User: Here is a minibinder for a DUF177 domain-containing protein from Salibacter. How does it sit on its target?

Target: MEKRQMLKEFEIQFAGLKVGEHNFDFQIDRLFFDCIEYSDIDDGEFTVSLKMQKEANMLLLDFEINGDLISTCDRCLDPVRYPVELEEQLIVKFSDEEEQPDDEHLYLIPTDEHTLNVSQMIYELIRVHVPLTVTHEEGECNQKMIEQLERAKPQKEDDVDPRWNKLKELINKENK

Starting design: SREEIEERYRRLLRKIFRYFRRARFRGRYNRRERSLYRMFIEIISKYRKGQKIRLLAELLELLERIERRR

In silico complex, binder last:
């Protein structure tokens, strides 16, 4: 109940809007990520500016998202605020066909739809901009913690993983 | 290189999210789609520093499952 109500703030009733430009602002915090189904992000603070150009047969969405991911530093394990700044354009078109588009910036919604909830789009944009390794900037880590972790490190070699060769093969295939 | 690996990671994430777009706008995941999405989130939430090769390998295997016809 509360999760559904929270995400309703991200619903845009575009059918009642005139053709032309419309602007929306959203604030993202811990509650937002708590409401996203299966979110792997626990906390963050972001400002979202959305410029929507409504056309007769599509919506152009220009997202500008700025803020901080709140996470655990992968180097020292203390909390970290990792800055995220992104700008992305997405296109929403109307279609009742089940065929999935092969275009990363194109979204299809049913032709009888009157609203668009942008919460999942926002989550995905933020998530894609989170790197594999999230750390403090140089010199900002807890040096005492780093030293403690180095003493507790198991003696284990990570440079030989049999799956690495498979990964290289699939990556080469993907780049073609 | 580290920058090359990050680029591949980001590309994989975009491809996997794209697979679920139609189901999301349809408002309904079928059983296979729901299982794969849950698996995707478990993979990206599970691995930490020192497990990057594992993470990438599992994401690539997931993408192979997604791309198989079912």
């Amino acid at each position: 109940m509360e999760k559904r109500q929270m995400l309703k703030e991200f619903e845009i009733q575009f059918a009642g809007l005139k053709v032309g430009e419309h602007n929306f602002d959203f604030q993202i915090d811990r509650l937002f990520f708590d409401c996203i189904e299966y979110s792997d992000i626990d906390d963050g603070e972001f400002t979202v500016s959305l410029k929507m150009q409504k056309e007769a047969n599509m919506l152009l969405l220009d997202f500008e998202i700025n803020g901080d991911l709140i996470s655990t530093c992968d180097r020292c394990l203390d909390p970290v605020r990792y800055p995220v700044e992104l700008e992305e354009q997405l296109i929403v078109k109307f279609s009742d066909e089940e065929e999935q588009p092969d275009d990363e910036h194109l979204y299809l919604i049913p032709t009888d739809e009157h609203t668009l909830n942008v919460s999942q789009m926002i989550y995905e944009l933020i998530r894609v901009h989170v790197p594999l390794t999230v750390t403090h900037e140089e010199g900002e880590c807890n040096q005492k913690m780093i030293e403690q972790l180095e003493r507790a490190k198991p003696q284990k070699e990570d440079d030989v993983d049999p799956r690495w060769n498979k990964l290289k093969e699939l990556i080469n295939k993907e780049n073609k | 290189s580290r920058e090359e690996i990050e680029e591949r990671y980001r590309r994989l994430l975009r491809k996997i999210f794209r697979y679920f777009r139609r189901a999301r706008f349809r408002g309904r995941y079928n059983r296979r789609e729901r299982s794969l999405y849950r698996m995707f989130i478990e993979i990206i939430s599970k691995y930490r520093k020192g497990q990057k090769i594992r993470l990438l390998a599992e994401l690539l295997e997931l993408l192979e499952r997604i791309e198989r016809r079912r």

Advisor: The structures and binding effects here are computed predictions, not experimental findings. The binder has three helices. The first lays L13 and F17 against the target helix carrying V128, while R18, R21 and R22 reach an acidic target loop. The second rests on target Y38 and D40, and the third meets the target helix bearing W164 and L167. Each trial mutates the best design so far and is compared with it.

User: Would you expect I41V, S45V and K49M to loosen the binder's hold?

Advisor: Yes, the predicted hold loosens. Before the change, I41 and S45 in the second helix touch target Y38 and, faintly, D40, while loop residue K49 meets target D74. The variant has no reliable placement, so its contacts cannot explain the loss.

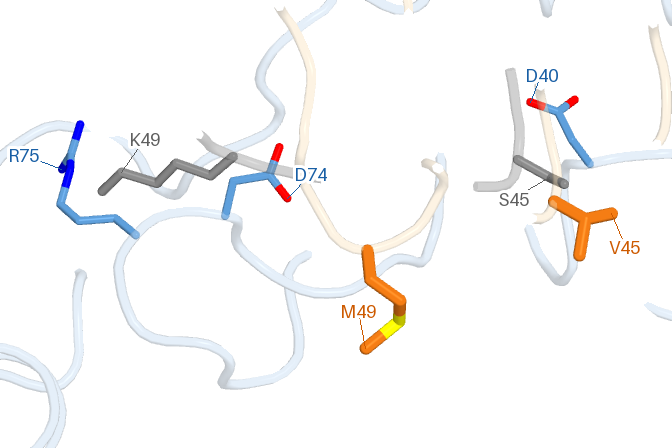
K49M and S45V overlaid on the earlier pose near target D40, D74 and R75, with old side chains gray, new ones orange and target residues blue. Throughout, dashed lines are the polar contacts of just the one model drawn; the text goes by what most predictions agree on, which may be fewer bonds.

User: Evaluate the effect of R8E with R18L on affinity.

Advisor: There is no discernible predicted effect. In the first helix, E8 gives up arginine's contact with target I171. L18 loses the salt bridge to target D102 but still lies against D102 and E104. Binder R22 takes over that bridge, which may compensate.

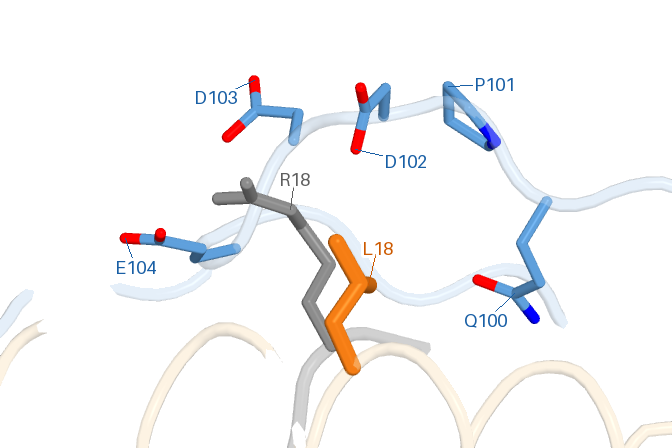
R18L beside the target loop from Q100 to E104.

User: Would the E6L, R18L and I53L variant hurt the binder's grip?

Advisor: Yes, it should weaken binding, and no dependable pose emerges. Leucine cannot make E6's side-chain hydrogen bond to the target's L132 backbone, and I53L reshapes a third-helix contact with target W164. Since R18L is tolerated in the previous trial, suspicion falls on those two or on the combination.

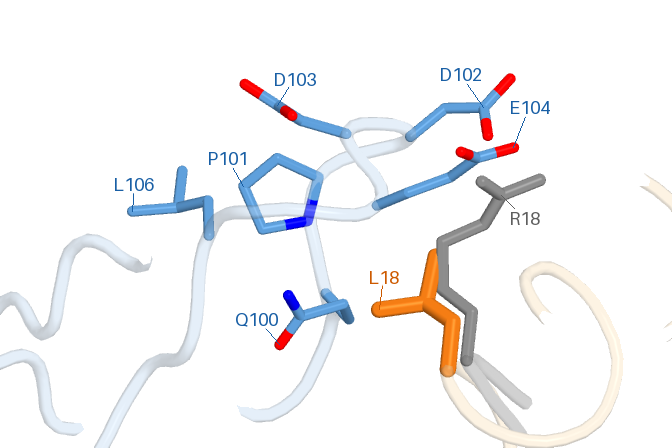
R18L near target Q100 through E104 and L106.

User: I'm planning to introduce R24Q and Y29F. What happens to binding?

Advisor: Predicted binding increases, making this the best design so far. Q24, late in the first helix, keeps arginine's contact with target Q120 but loses the salt bridge to E124. Loop position 29 has no lasting target contact with either ring. Binder R22 gains a hydrogen bond to the target's E97 backbone, but the contacts do not clearly explain the improvement.

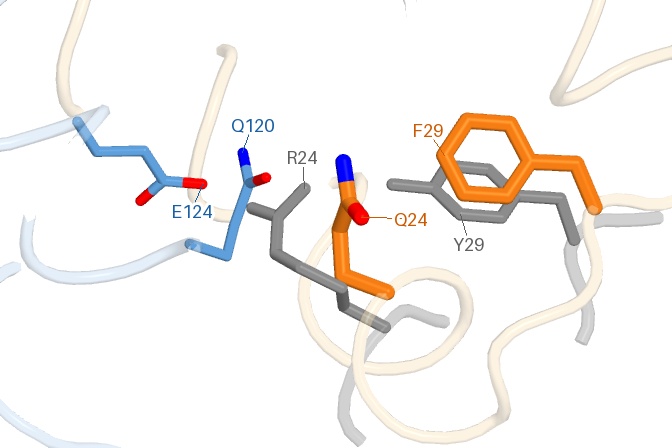
R24Q and Y29F, with target Q120 and E124.

User: Should I expect R21V with E61W to leave binding intact, or change it?

Advisor: Expect a change for the worse. R21 hydrogen-bonds to the target backbone at D103, E104 and L106, whereas the short, nonpolar valine only touches Y107. Binder R18 also loses its bridge to target D102. W61, in the third helix, adds contact with target R163, apparently too little to offset the lost bonds.

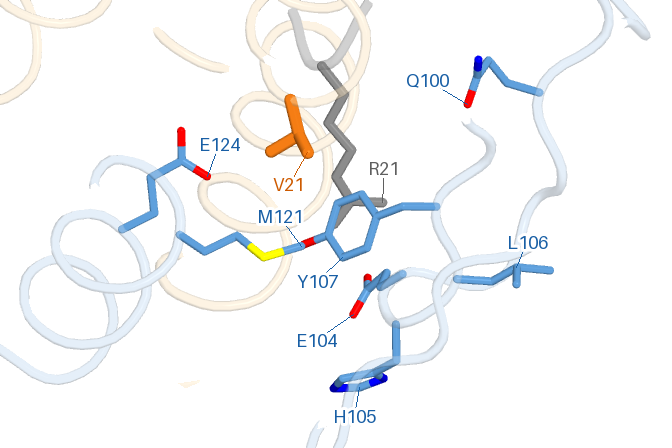
R21V among target residues including E104, L106 and Y107.

User: In which direction do L13A, F17Q and R22Q push binding?

Advisor: Sharply downward in the prediction, with no trustworthy pose. L13 and F17 cover target V128, and F17 also spans Y123, E124 and R127. Alanine and glutamine probably strip away that nonpolar cover, though R22Q also alters a residue bonded to the target's E97 and E98 backbone.

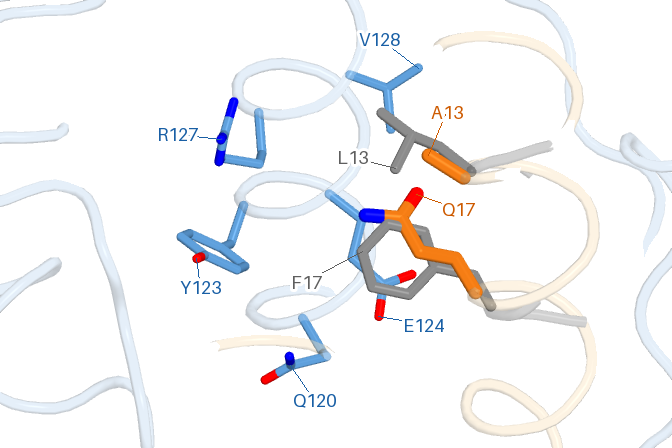
F17Q and L13A facing target Q120, Y123, E124, R127 and V128.

User: Would you expect R10K, F17I and R54D to loosen the hold?

Advisor: No, the predicted hold is about the same, although the pose shifts. I17 keeps only E124 and R127 of the ring's target partners, and D54 lets go of target W164. K10 stays on target V128 and adds backbone hydrogen bonds from there to V130. Those may compensate, and isoleucine at least keeps position 17 hydrophobic.

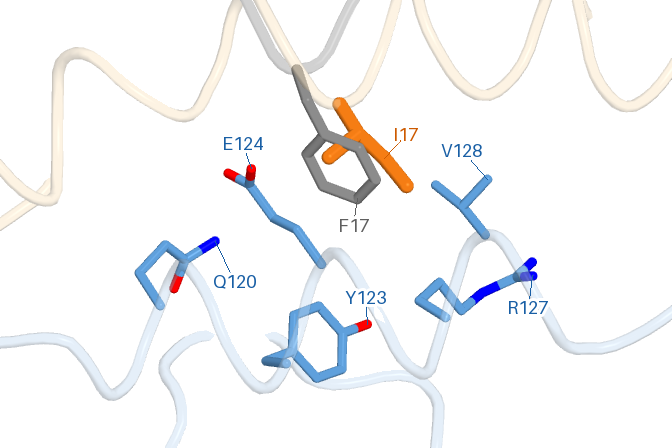
F17I against target Q120, Y123, E124, R127 and V128.

User: Evaluate the effect of R8I with F25M on affinity.

Advisor: Predicted affinity increases greatly, and this becomes the best design so far. I8 trades a salt bridge with target E174 for a hydrophobic patch formed by W164, L167 and I171, where binder E4 and I5 also settle. At the helix's far end, flexible M25 lies on target Y107, while phenylalanine met I109, P110 and E113. Better nonpolar packing is a plausible cause, but neither mutation is tested alone.

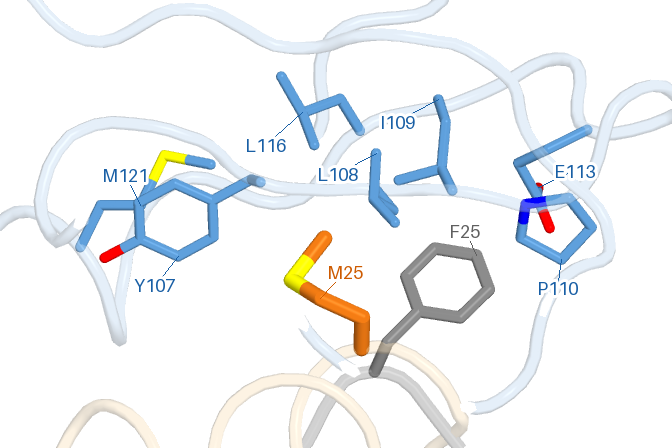
F25M near target residues including Y107, I109, P110 and E113.

User: Would the E4Y and R22Q variant hurt the grip?

Advisor: No, binding should hold steady. Y4 keeps glutamate's contact with target I171 and exchanges W164 for K168. Q22 loses the backbone bonds to target E97 and E98 but hydrogen-bonds to Q100 and the L108 backbone. A neutral polar residue seems adequate here, which points toward L13A and F17Q in the earlier large loss.

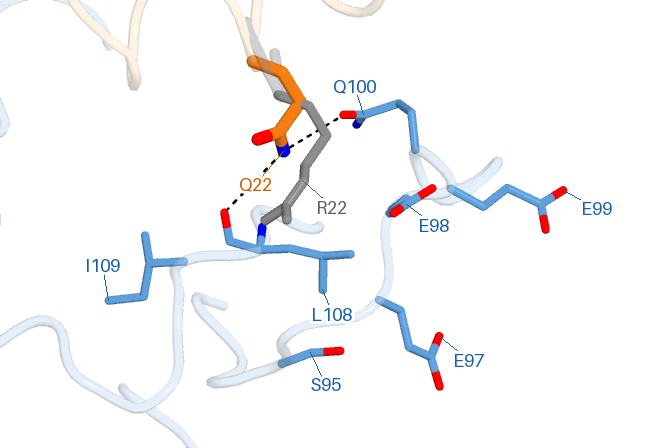
R22Q beside target S95, E97 through Q100, L108 and I109.

User: I'm planning to introduce I44V and R54T. What happens?

Advisor: Predicted binding stays put. The smaller V44 leaves target D40 and only grazes R127. T54 removes a positive charge near target R163 and hydrogen-bonds to D161. That looks favorable, but lost second-helix packing may cancel it.

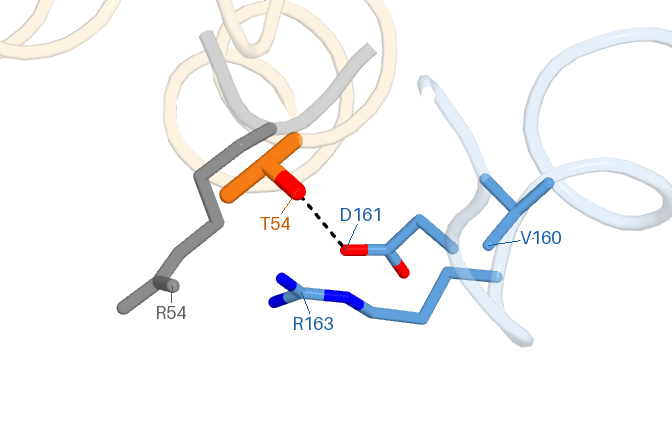
R54T near target V160, D161 and R163.

User: Should I expect R14F with R48W to leave binding intact, or change it?

Advisor: The prediction is a change for the worse. R14 pairs with target E104 and touches V128, whereas F14 sits against acidic D103 and E104 with no charge to offer. In the binder loop, W48 gives up a salt bridge to target D40 and contact with L132. Either lost charge pair could matter.

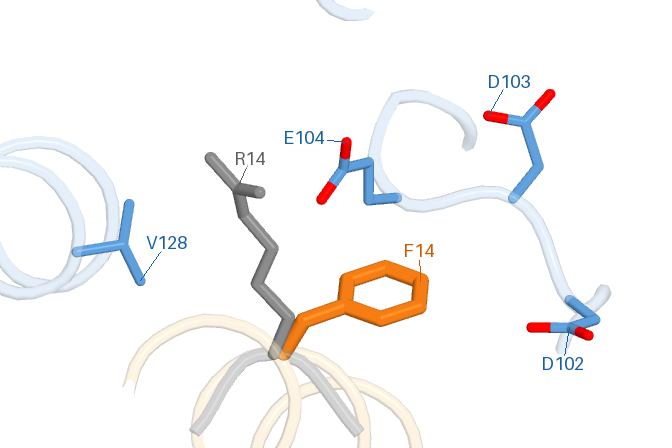
R14F with target D102, D103, E104 and V128.

User: In which direction do E3K and R21Y push binding?

Advisor: Downward, by prediction. Position 3 makes no persistent target contact either way. Y21 lies on target Y107 and M121 but loses the bond to the E104 backbone, and the binder's R18 bridge and M25 contact also disappear. With valine faring poorly too, this site seems to want arginine's reach and hydrogen bonding more than bulk.

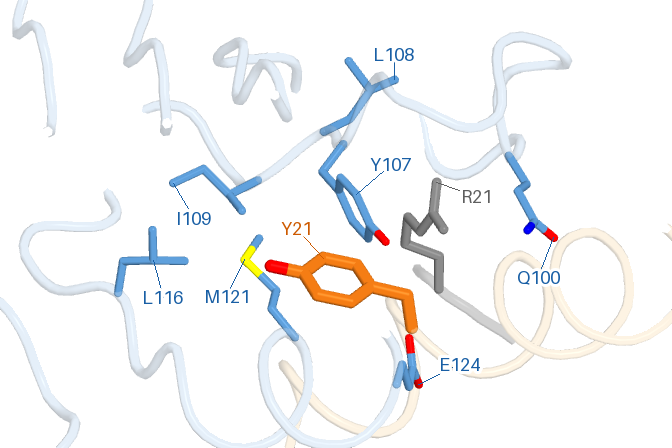
R21Y among target residues including Q100, Y107, M121 and E124.

User: Would you expect Y9F and R18Y to loosen the hold?

Advisor: No, the modelled hold is essentially unchanged. Without its hydroxyl, F9 cannot hydrogen-bond to target R127, but it rests against R127, P131 and L132. Y18 replaces the salt bridge to target D102 with backbone bonds at P101 and D103. As with leucine, position 18 appears to manage without a charge.

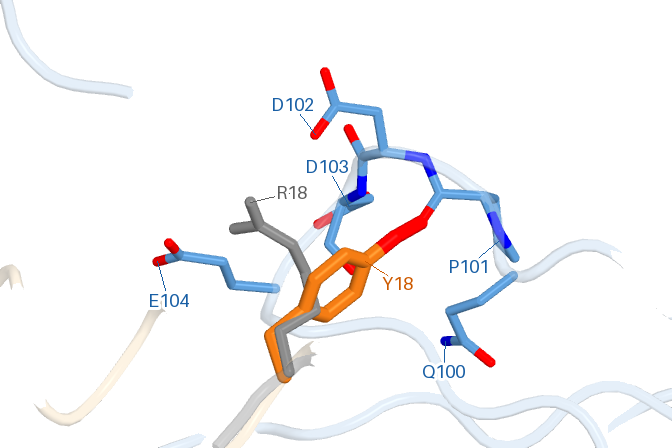
R18Y along the target loop from Q100 to E104.

User: Evaluate the effect of E7Q with E64A on affinity.

Advisor: No discernible effect is predicted. Q7 only brushes target I171, which glutamate lay against, and A64 drops the third helix's salt bridge to target K166. Both contacts seem peripheral.

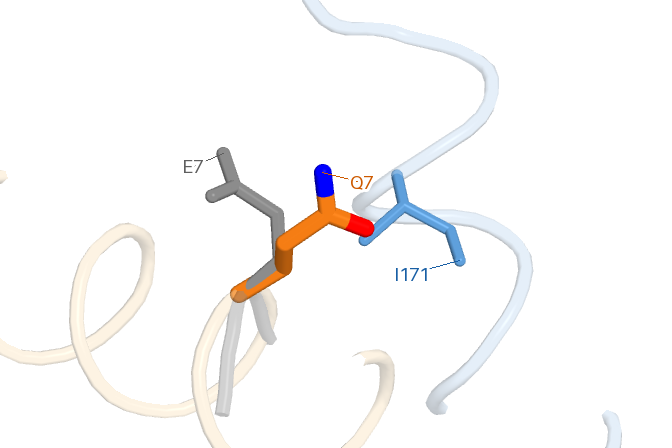
E7Q beside target I171.

User: Would the R32K, E42D and G50R variant hurt the grip?

Advisor: No, it should improve it greatly, so these mutations are kept. None of the original residues has a stable target contact. Now, in the second helix, K32 grazes target I171 and D42 forms a salt bridge with R163, while R50 in the third stays free. The pose shifts: binder E4 and I5 leave the target's W164 and I171, which the third helix now covers. The gain may reflect this rearrangement, with no single mutation isolated.

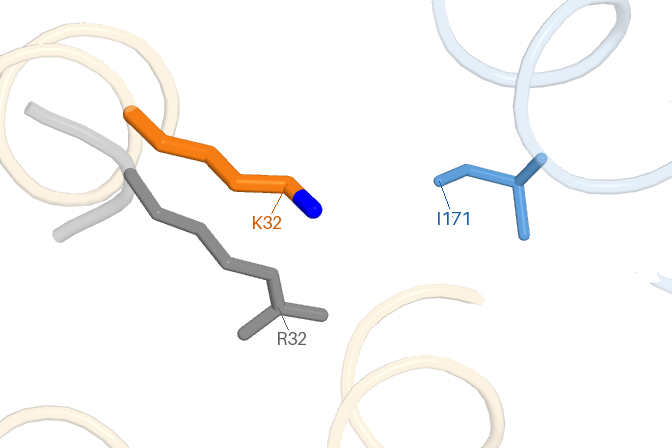
R32K near target I171, with the old binder overlaid on the new pose.

User: Which design comes out best overall?

Advisor: That last variant, carrying R8I, R24Q, F25M, Y29F, R32K, E42D and G50R. It is predicted to bind far better than the start, with a confidently modelled interface.

Final design: SREEIEEIYRRLLRKIFRYFRRAQMRGRFNRKERSLYRMFIDIISKYRKRQKIRLLAELLELLERIERRR

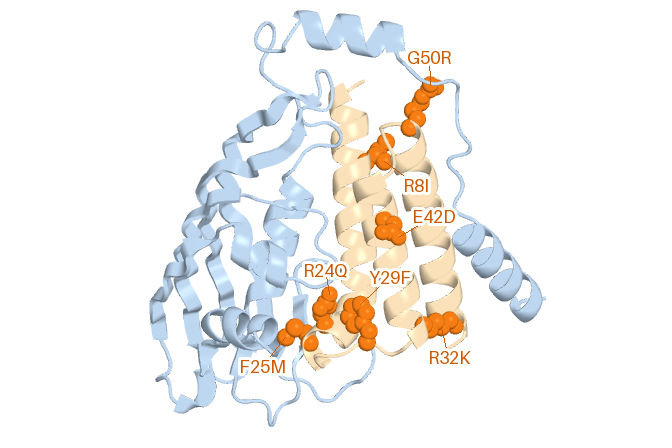
The final complex, with the target pale blue, the binder pale orange and side chains that differ from the start as orange spheres.

User: What does this target want from a binder?

Advisor: The predictions favor hydrophobic residues at binder positions 13 and 17 against the target helix around V128, with a ring at 9 and glutamate at 6 beside target P131 and L132. They favor arginine at 14 and especially 21, facing the target's acidic residues and loop backbone, while 18 and 22 are more forgiving. Q24 and M25 suit target Q120 and Y107.

The target's W164, L167 and I171 patch appears to want nonpolar cover. I8 supplies it in one pose, but binder L36, M39, L59, L62 and I66 do so in the final one, with D42 pairing with target R163 nearby.

Most mutations come in groups, so single-position lessons are inferences. The predictions argue against shrinking 13 while making 17 polar, replacing R21 with valine or tyrosine, or trading R14 and R48 together for aromatic rings.